# Designing a minibinder for a putative formaldehyde-activating enzyme

The target is a putative glutathione-dependent formaldehyde-activating enzyme from leotiomyceta, possibly a single domain of it: MSFKLHPLIDNGLKKGSESFSGGTLSCHCPSEKVTVSLSSNVLHNHACGCSKCWKPSSAIFSIVGVIPTSNLSITANASKLHIVDASAPIQRHACKSCGVHMFGRIEIEHAFKGLDFVHVELSGEEGWQEPQFAAFVSSVVEQGLVAPEDMEGVRGQLKGVGLETYDALSPGLMDAIATFVAKKNGTLRTSKL

The starting binder has 63 residues: GDEEEELYEKAKDFQFIATFFAPKRGGDYDIDDEEDREEIFEILKEMFGEEEAEKVLEFLLNF

Modelled complex:
């Protein structure tokens, strides 16, 4: 079975360019777009299964890259940005009109302060670092996006495009824990119909 | 019940902290490996204190 993981990885990885020096991210509004300029390539680009990362509605995973805060500038329509959840450690700045997250930023004292989290698919340029790994993979079970019995297939597909998968503890244990949470929350997906 | 939910939330907090170490280590922690279990326990102690770390570790070992 083939899963719709994310448009940037479903058909294999497109290799980035070592000479790529950055570009512009735009929200999805048809006009008066929020734009953000990145003055460098991203680092640690990866597939993320956590529930907080923005992703296309059809995708199981988000694709998230890291950039120094000093290399990111809002270049148009900043007044359209709002913070999705002011209580969260990562402050995610999203377009009020289309809902797309333009960047995540940590404003509090934190080990990752000074880094921004971005989605390079919002760019029209090629050359961005390709995804390097997948993380929080079991979290897609918790969200009800994938049935627990399909997770071997999901991890197999990720590895098949060259992405090692990480969940902090073994996949079997983390999927069992995620299944427990999904049952408690009433979100557990049964095997595909 | 409620105690299991608290332990689960702490396990999720551990996952959050530890996931960013896994690529550098070359993989996820294996809780059945003695050396990895000691490292997990040290992280849990730092996060929650020794008594609670023991409870979370036991929860994970028996899950």
């Amino acid at each position: 079975m083939s899963f719709k993981l994310h448009p940037l990885i479903d058909n294999g990885l497109k290799k980035g360019s070592e000479s790529f020096s950055g570009g512009t991210l735009s929200c999805h509004c048809p006009s008066e777009k929020v734009t953000v300029s990145l003055s460098s390539n991203v680092l640690h680009n990866h597939a993320c299964g956590c529930s907080k990362c923005w992703k296309p509605s059809s995708a199981i995973f988000s694709i998230v890259g890291v950039i120094p805060t000093s290399n990111l500038s809002i270049t148009a329509n900043a007044s359209k940005l709002h913070i999705v959840d002011a209580s969260a450690p990562i402050q995610r700045h999203a377009c009020k009109s289309c809902g797309v997250h333009m960047f995540g930023r940590i404003e509090i004292e934190h080990a990752f302060k000074g880094l921004d989290f971005v989605h390079v698919e919002l760019s029209g340029e090629e050359g961005w670092q390709e995804p390097q790994f997948a993380a929080f993979v079991s979290s897609v079970v918790e969200q009800g996006l994938v049935a627990p019995e399909d997770m071997e297939g999901v991890r197999g597909q990720l590895k098949g495009v060259g992405l090692e998968t990480y969940d902090a503890l073994s996949p079997g244990l983390m999927d069992a824990i995620a299944t427990f949470v999904a049952k408690k929350n009433g979100t557990l997906r049964t095997s595909k119909l | 019940g409620d105690e299991e939910e608290e332990l689960y939330e702490k396990a999720k907090d551990f996952q959050f902290i530890a996931t960013f170490f896994a690529p550098k280590r070359g993989g996820d922690y294996d809780i059945d490996d003695e050396e990895d279990r000691e490292e997990i326990f040290e992280i849990l102690k730092e996060m929650f204190g020794e008594e609670e770390a023991e409870k979370v570790l036991e929860f994970l070992l028996n899950f």

The site on the target includes the aromatic residues Phe112, Phe133 and Phe136, a loop from Thr165 to Ser170, and the helical stretch that follows, through Lys184. The binder lays its first helix across this surface, with further contacts from the next loop, its other helices and its last residue.

All structures and outcomes here are computed predictions, and none is an experimental measurement. Each design is built on the best one so far, called the incumbent, and compared with it.

## Isoleucine 40 to valine

What happens when isoleucine 40, in the binder's second helix, becomes valine?

The substitution is expected to enhance affinity greatly, and this design becomes the incumbent. Ile40 rests against target Leu169, whereas valine, one carbon smaller, only grazes it. Meanwhile binder Ile31 gains contact with target Leu173. The smaller side chain may let the neighbouring loop settle against the target, although the contacts alone hardly explain so large a gain.

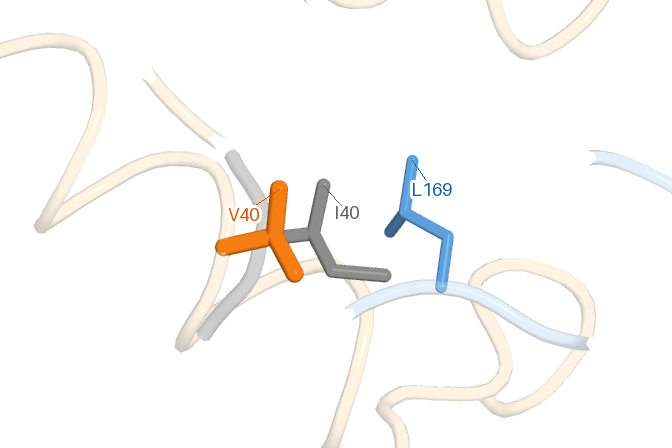
Isoleucine 40 to valine beside target Leu169, with the old side chain in gray, the new one in orange and target residues in blue. The close-ups each come from a single predicted structure, whose polar contacts are dashed; only those that persist from model to model count as bonds in the text.

## Glutamine 15 to serine

How does the binder fare with glutamine 15, in its first helix, changed to serine?

Serine is expected to reduce affinity sharply, so the incumbent stands. Gln15 lies against target Phe136, Asp167, Ala168 and Met174 and hydrogen-bonds to the backbone of Asp167. With serine, the binder cannot be placed reliably on the target. Serine is also polar, but probably too short to fill that space or reach the backbone.

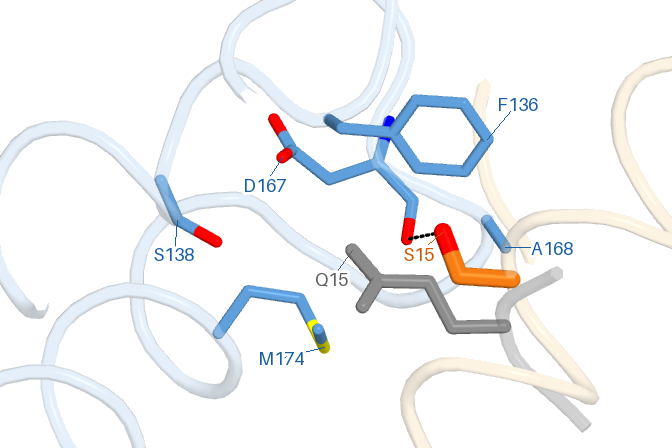
Glutamine 15 to serine, with target Phe136, Asp167, Ala168 and Met174.

## Proline 23 to alanine

What follows from changing proline 23, late in the first helix, to alanine?

A large enhancement of affinity is expected, and Ala23 is carried forward. Both residues contact target Phe133 and Tyr166, and binder Thr19 now meets Tyr166 too. Proline lacks the backbone NH that helical hydrogen bonding needs, so removing it may let this end of the helix sit more comfortably.

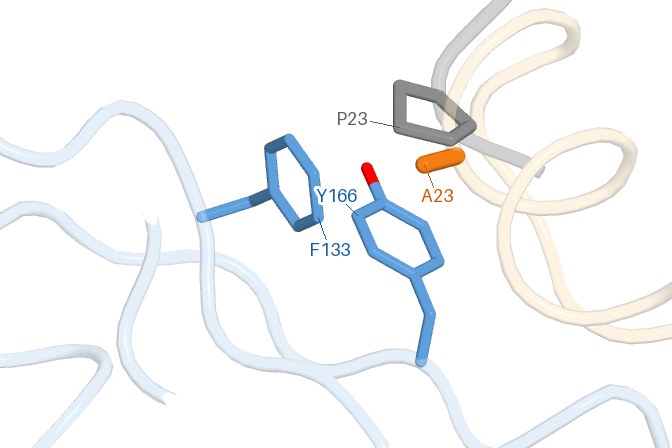
Proline 23 to alanine, with target Phe133 and Tyr166.

## Aspartate 28 to arginine

What does changing aspartate 28 to arginine do in the loop after the binder's first helix?

It is expected to reduce affinity severely and is dropped. Asp28 nestles along target residues Tyr166 to Leu169, hydrogen-bonding to the backbone of Asp167 and Ala168. It also sits near the negative charge of Asp167, so a positive residue might seem attractive. Yet arginine leaves the model without a dependable binding arrangement. The short carboxylate's fit to the backbone apparently outweighs any repulsion.

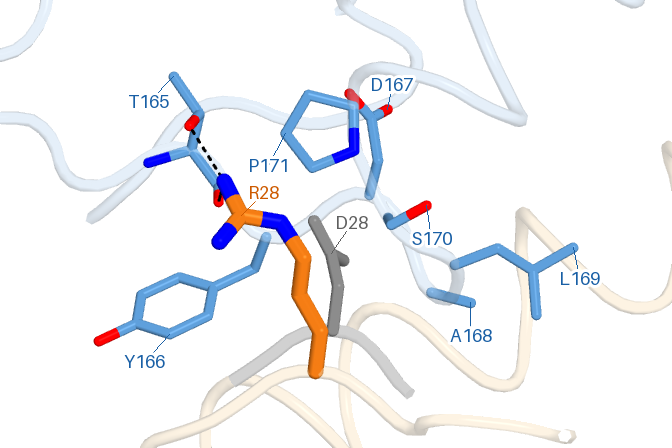
Aspartate 28 to arginine, alongside the target segment from Thr165 to Pro171.

## Phenylalanine 20 to tyrosine

How does the first helix respond when phenylalanine 20 becomes tyrosine?

Expected affinity is essentially unchanged, and the incumbent keeps its place. Phe20 sits among target His46, Phe112, Phe133 and Phe136. Tyrosine adds a hydrogen bond to His46 but loses contact with Phe133, and the two effects may cancel.

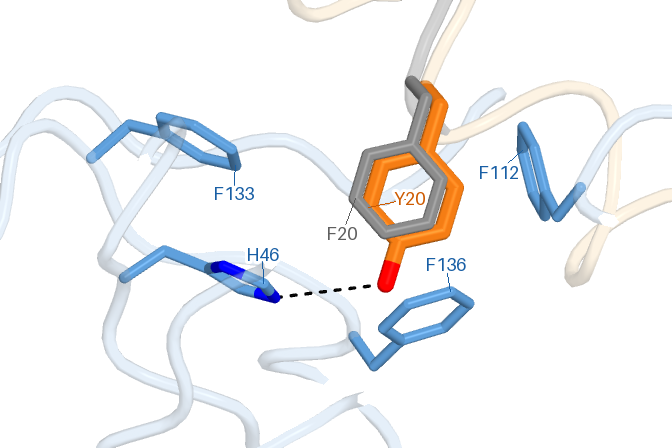
Phenylalanine 20 to tyrosine, among target His46, Phe112, Phe133 and Phe136.

## Phenylalanine 16 to aspartate

What is the effect of changing phenylalanine 16, a helical turn earlier, to aspartate?

Little change in affinity is expected, so Phe16 stays. Its ring contacts target Ile90, His110, Phe112 and Phe136, while aspartate merely brushes Phe136. Elsewhere, binder Glu5 gains close contact with target Lys184. Trading so much nonpolar contact for a charge would usually be costly, and the contacts do not explain why it is tolerated.

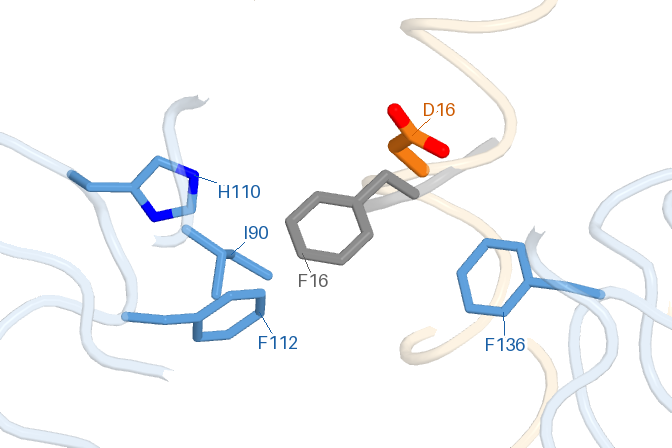
Phenylalanine 16 to aspartate, with target Ile90, His110, Phe112 and Phe136.

## Isoleucine 31 to leucine

What happens if isoleucine 31, in the binder's loop, becomes leucine?

Affinity is expected to stay about level, and the substitution is not kept. Isoleucine contacts target Leu173, and leucine contacts Leu169 instead. These side chains have the same size but branch differently, and one hydrophobic partner seems to serve as well as the other.

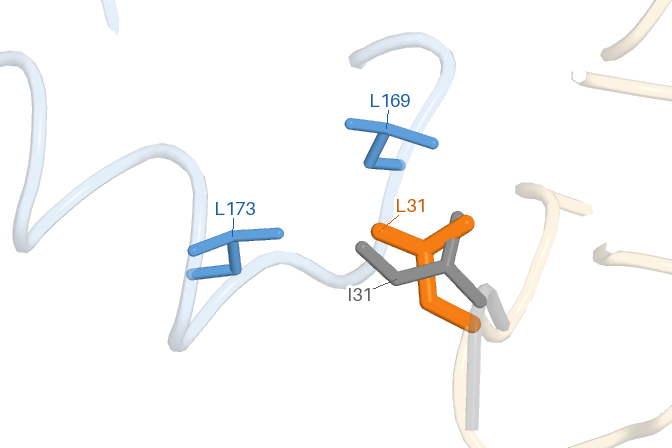
Isoleucine 31 to leucine, near target Leu169 and Leu173.

## Aspartate 28 to glutamate

How does the same loop take a change of aspartate 28 to glutamate?

The design is expected to reduce affinity by a wide margin, so Asp28 remains. Glutamate still lies along target Tyr166 to Leu169 and even reaches Pro171, but it loses aspartate's hydrogen bonds to the backbone while staying near the charge of Asp167. Binder Gln15 also loses its bond to the Asp167 backbone, and Ala22 leaves Tyr166.

Binder Thr19 gains contact with target Asp167 and a hydrogen bond to the Ala168 backbone, evidently too little to compensate. Together with the arginine result, this suggests that position 28 needs an exact reach, which one extra methylene spoils.

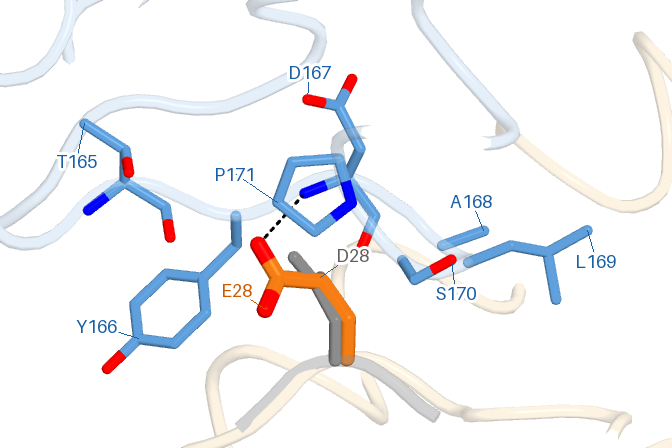
Aspartate 28 to glutamate, alongside the target segment from Thr165 to Pro171.

## Alanine 11 to valine and glycine 27 to lysine

What comes of changing alanine 11 to valine in the first helix, together with glycine 27 to lysine in the loop?

The pair is expected to enhance affinity, giving a new incumbent that carries both. Ala11 has no consistent target contact, while valine lightly touches Met174. Position 27 skims target Tyr166 before and after, and binder Thr19 gains a hydrogen bond to the backbone of Ala168. A subtle shift in seating may be responsible, but neither substitution can be credited separately.

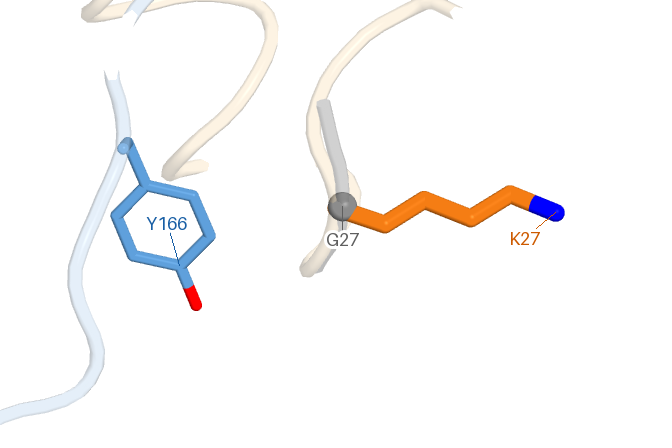
Glycine 27 to lysine, next to target Tyr166.

## Phenylalanine 20 to tyrosine and alanine 23 to tryptophan

What results when phenylalanine 20 becomes tyrosine and alanine 23 becomes tryptophan in the same helix?

Together they are expected to leave affinity much as it is, and neither is adopted. Tyr20 keeps target Phe112 but gives up His46, Phe133 and Phe136. Trp23 retains Phe133 and Tyr166 and adds His44. Binder Thr19 loses its bond to the Ala168 backbone, and Ala22 loses Tyr166. The larger side chains seem to redistribute contact without improving the fit.

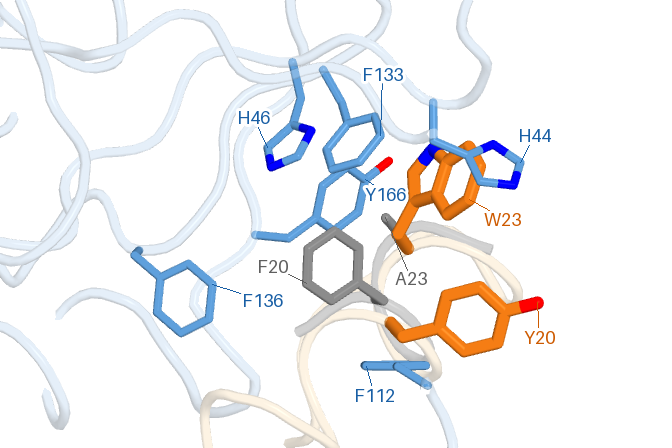
Phenylalanine 20 to tyrosine and alanine 23 to tryptophan, with target His44, His46, Phe112, Phe133, Phe136 and Tyr166.

## Lysine 27 to aspartate

What does changing lysine 27 to aspartate in the binder's loop do?

No appreciable shift in affinity is expected, and Lys27 is retained. Either residue makes only glancing contact with target Tyr166. Since reversing the charge matters so little, the earlier gain probably does not depend on a positive charge here.

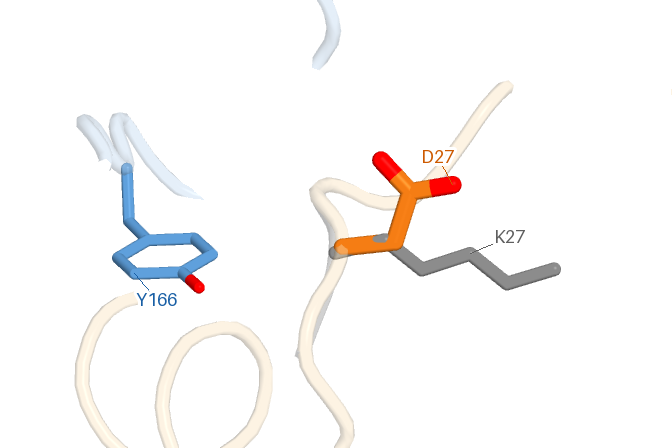
Lysine 27 to aspartate, next to target Tyr166.

## Glutamine 15 to methionine and alanine 23 to glycine

How does the design fare with glutamine 15 to methionine and alanine 23 to glycine, both in the first helix?

This combination is expected to reduce affinity, and the incumbent holds. Methionine contacts target Phe136, Asp167 and Met174 but lacks glutamine's hydrogen bonds to the side chain and backbone of Asp167. Glycine loses Phe133 and scarcely meets Tyr166.

Binder Thr19 also loses its bond to the Ala168 backbone, and Phe20 parts from His46 and Phe133. Missing hydrogen bonds and a more flexible helix could both contribute, and this design cannot separate them.

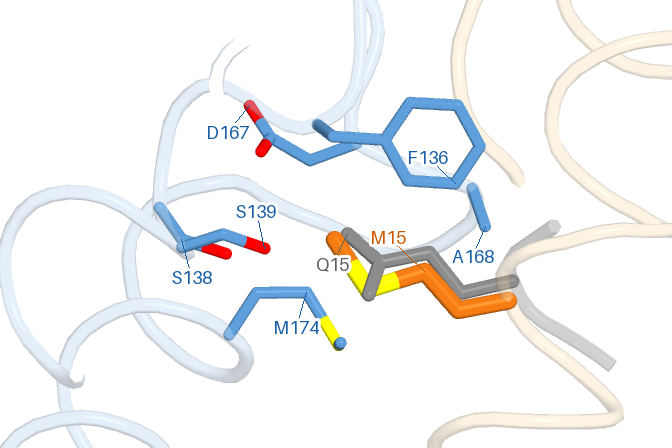
Glutamine 15 to methionine, with target Phe136, Asp167, Ala168 and Met174.

## Glutamine 15 to leucine

What happens with glutamine 15 to leucine on its own?

Leucine is expected to reduce affinity and is set aside. It keeps target Met174 and adds Leu169, but loses Phe136 and the hydrogen bonds to Asp167. The salt bridge from binder Lys12 to target Glu142 disappears, as does the bond from Thr19 to the Ala168 backbone. Serine, methionine and leucine together suggest that this position needs both length and a polar tip.

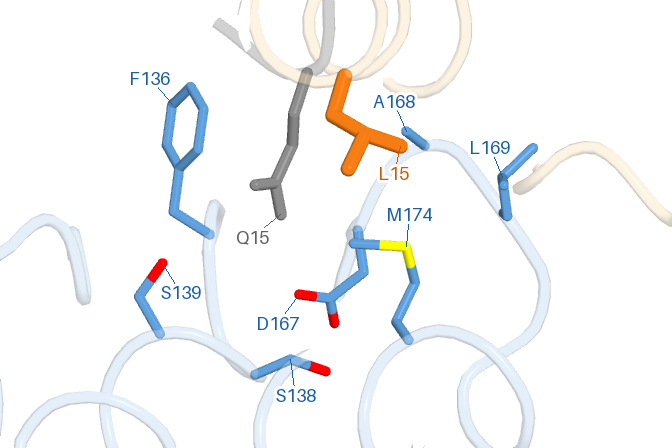
Glutamine 15 to leucine, with target Phe136, Asp167, Leu169 and Met174.

## Isoleucine 31 to valine

What is the outcome of changing isoleucine 31 to valine in the loop?

Expected affinity hardly moves, so Ile31 stays. Valine trades firm contact with target Leu173 for faint contact with Leu169 and Leu173, and binder Phe16 loses Phe136. As with leucine, the exact shape of this hydrophobic side chain seems to matter little.

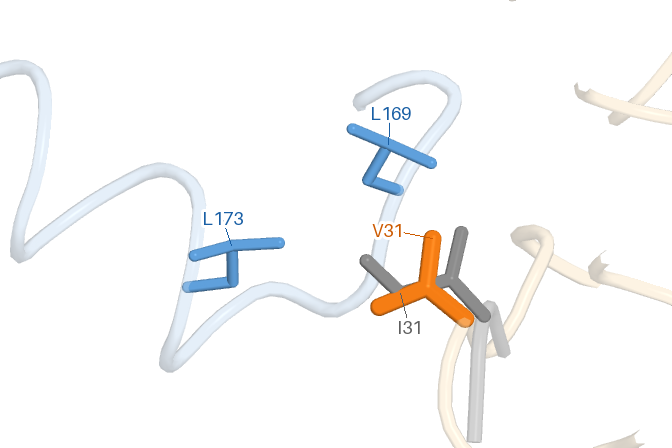
Isoleucine 31 to valine, near target Leu169 and Leu173.

## Alanine 23 to tryptophan

What does alanine 23 to tryptophan do alone in the first helix?

It is expected to leave affinity roughly unchanged, and the incumbent remains. Tryptophan adds target His44 to alanine's partners, Phe133 and Tyr166. Binder Thr19 again loses its bond to the Ala168 backbone and Ala22 loses Tyr166, which may offset the added surface. Since small and large residues perform alike, the earlier gain here plausibly comes from removing proline.

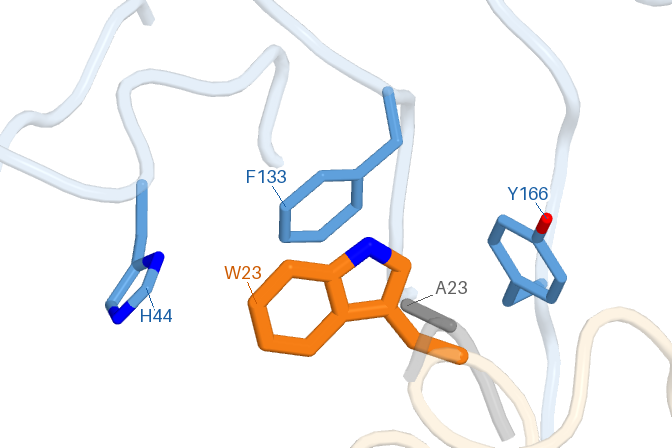
Alanine 23 to tryptophan, with target His44, Phe133 and Tyr166.

## What this target wants from a binder

The best design carries Val11, Ala23, Lys27 and Val40. Its interface is modelled with confidence, and it is expected to enhance affinity greatly over the start.

Its sequence is: GDEEEELYEKVKDFQFIATFFAAKRGKDYDIDDEEDREEVFEILKEMFGEEEAEKVLEFLLNF

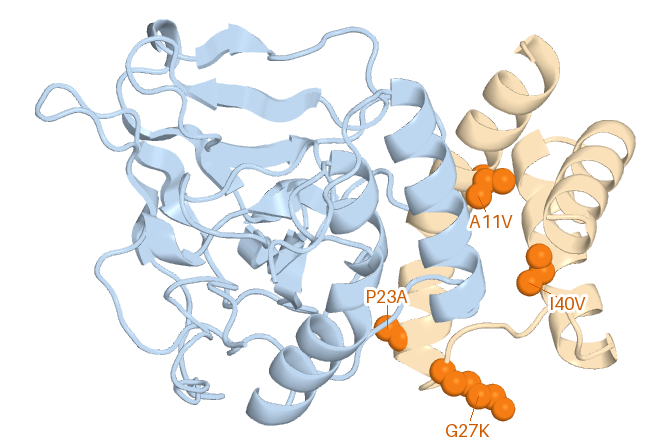
The final complex, with the target in pale blue, the binder in pale orange and side chains that differ from the start as orange spheres.

Above all, the predictions favor precise hydrogen bonding to the target loop around Asp167 and Ala168. Binder Gln15 supplies a long side chain with an amide tip, and Asp28 a short carboxylate. Thr19 and the backbone of Tyr29 extend this network.

Around it, the models place binder Phe16, Ile17 and Phe20 against the patch around target Phe112, with Phe14 and Leu60 on Leu169 and Tyr8 and Phe63 on the helix bearing Ile177. Glu5 and Lys12 form salt bridges with target Lys184 and Glu142. Of these binder positions, only 16 and 20 are varied, and they tolerate aspartate and tyrosine respectively.

The predictions also favor valine over isoleucine at 40, alanine or tryptophan at 23, and Val11 and Lys27 as a pair, though aspartate serves equally at 27. Position 31 accepts isoleucine, leucine or valine. They argue against proline at 23, a short or nonpolar residue at 15, and a longer side chain of either charge at 28.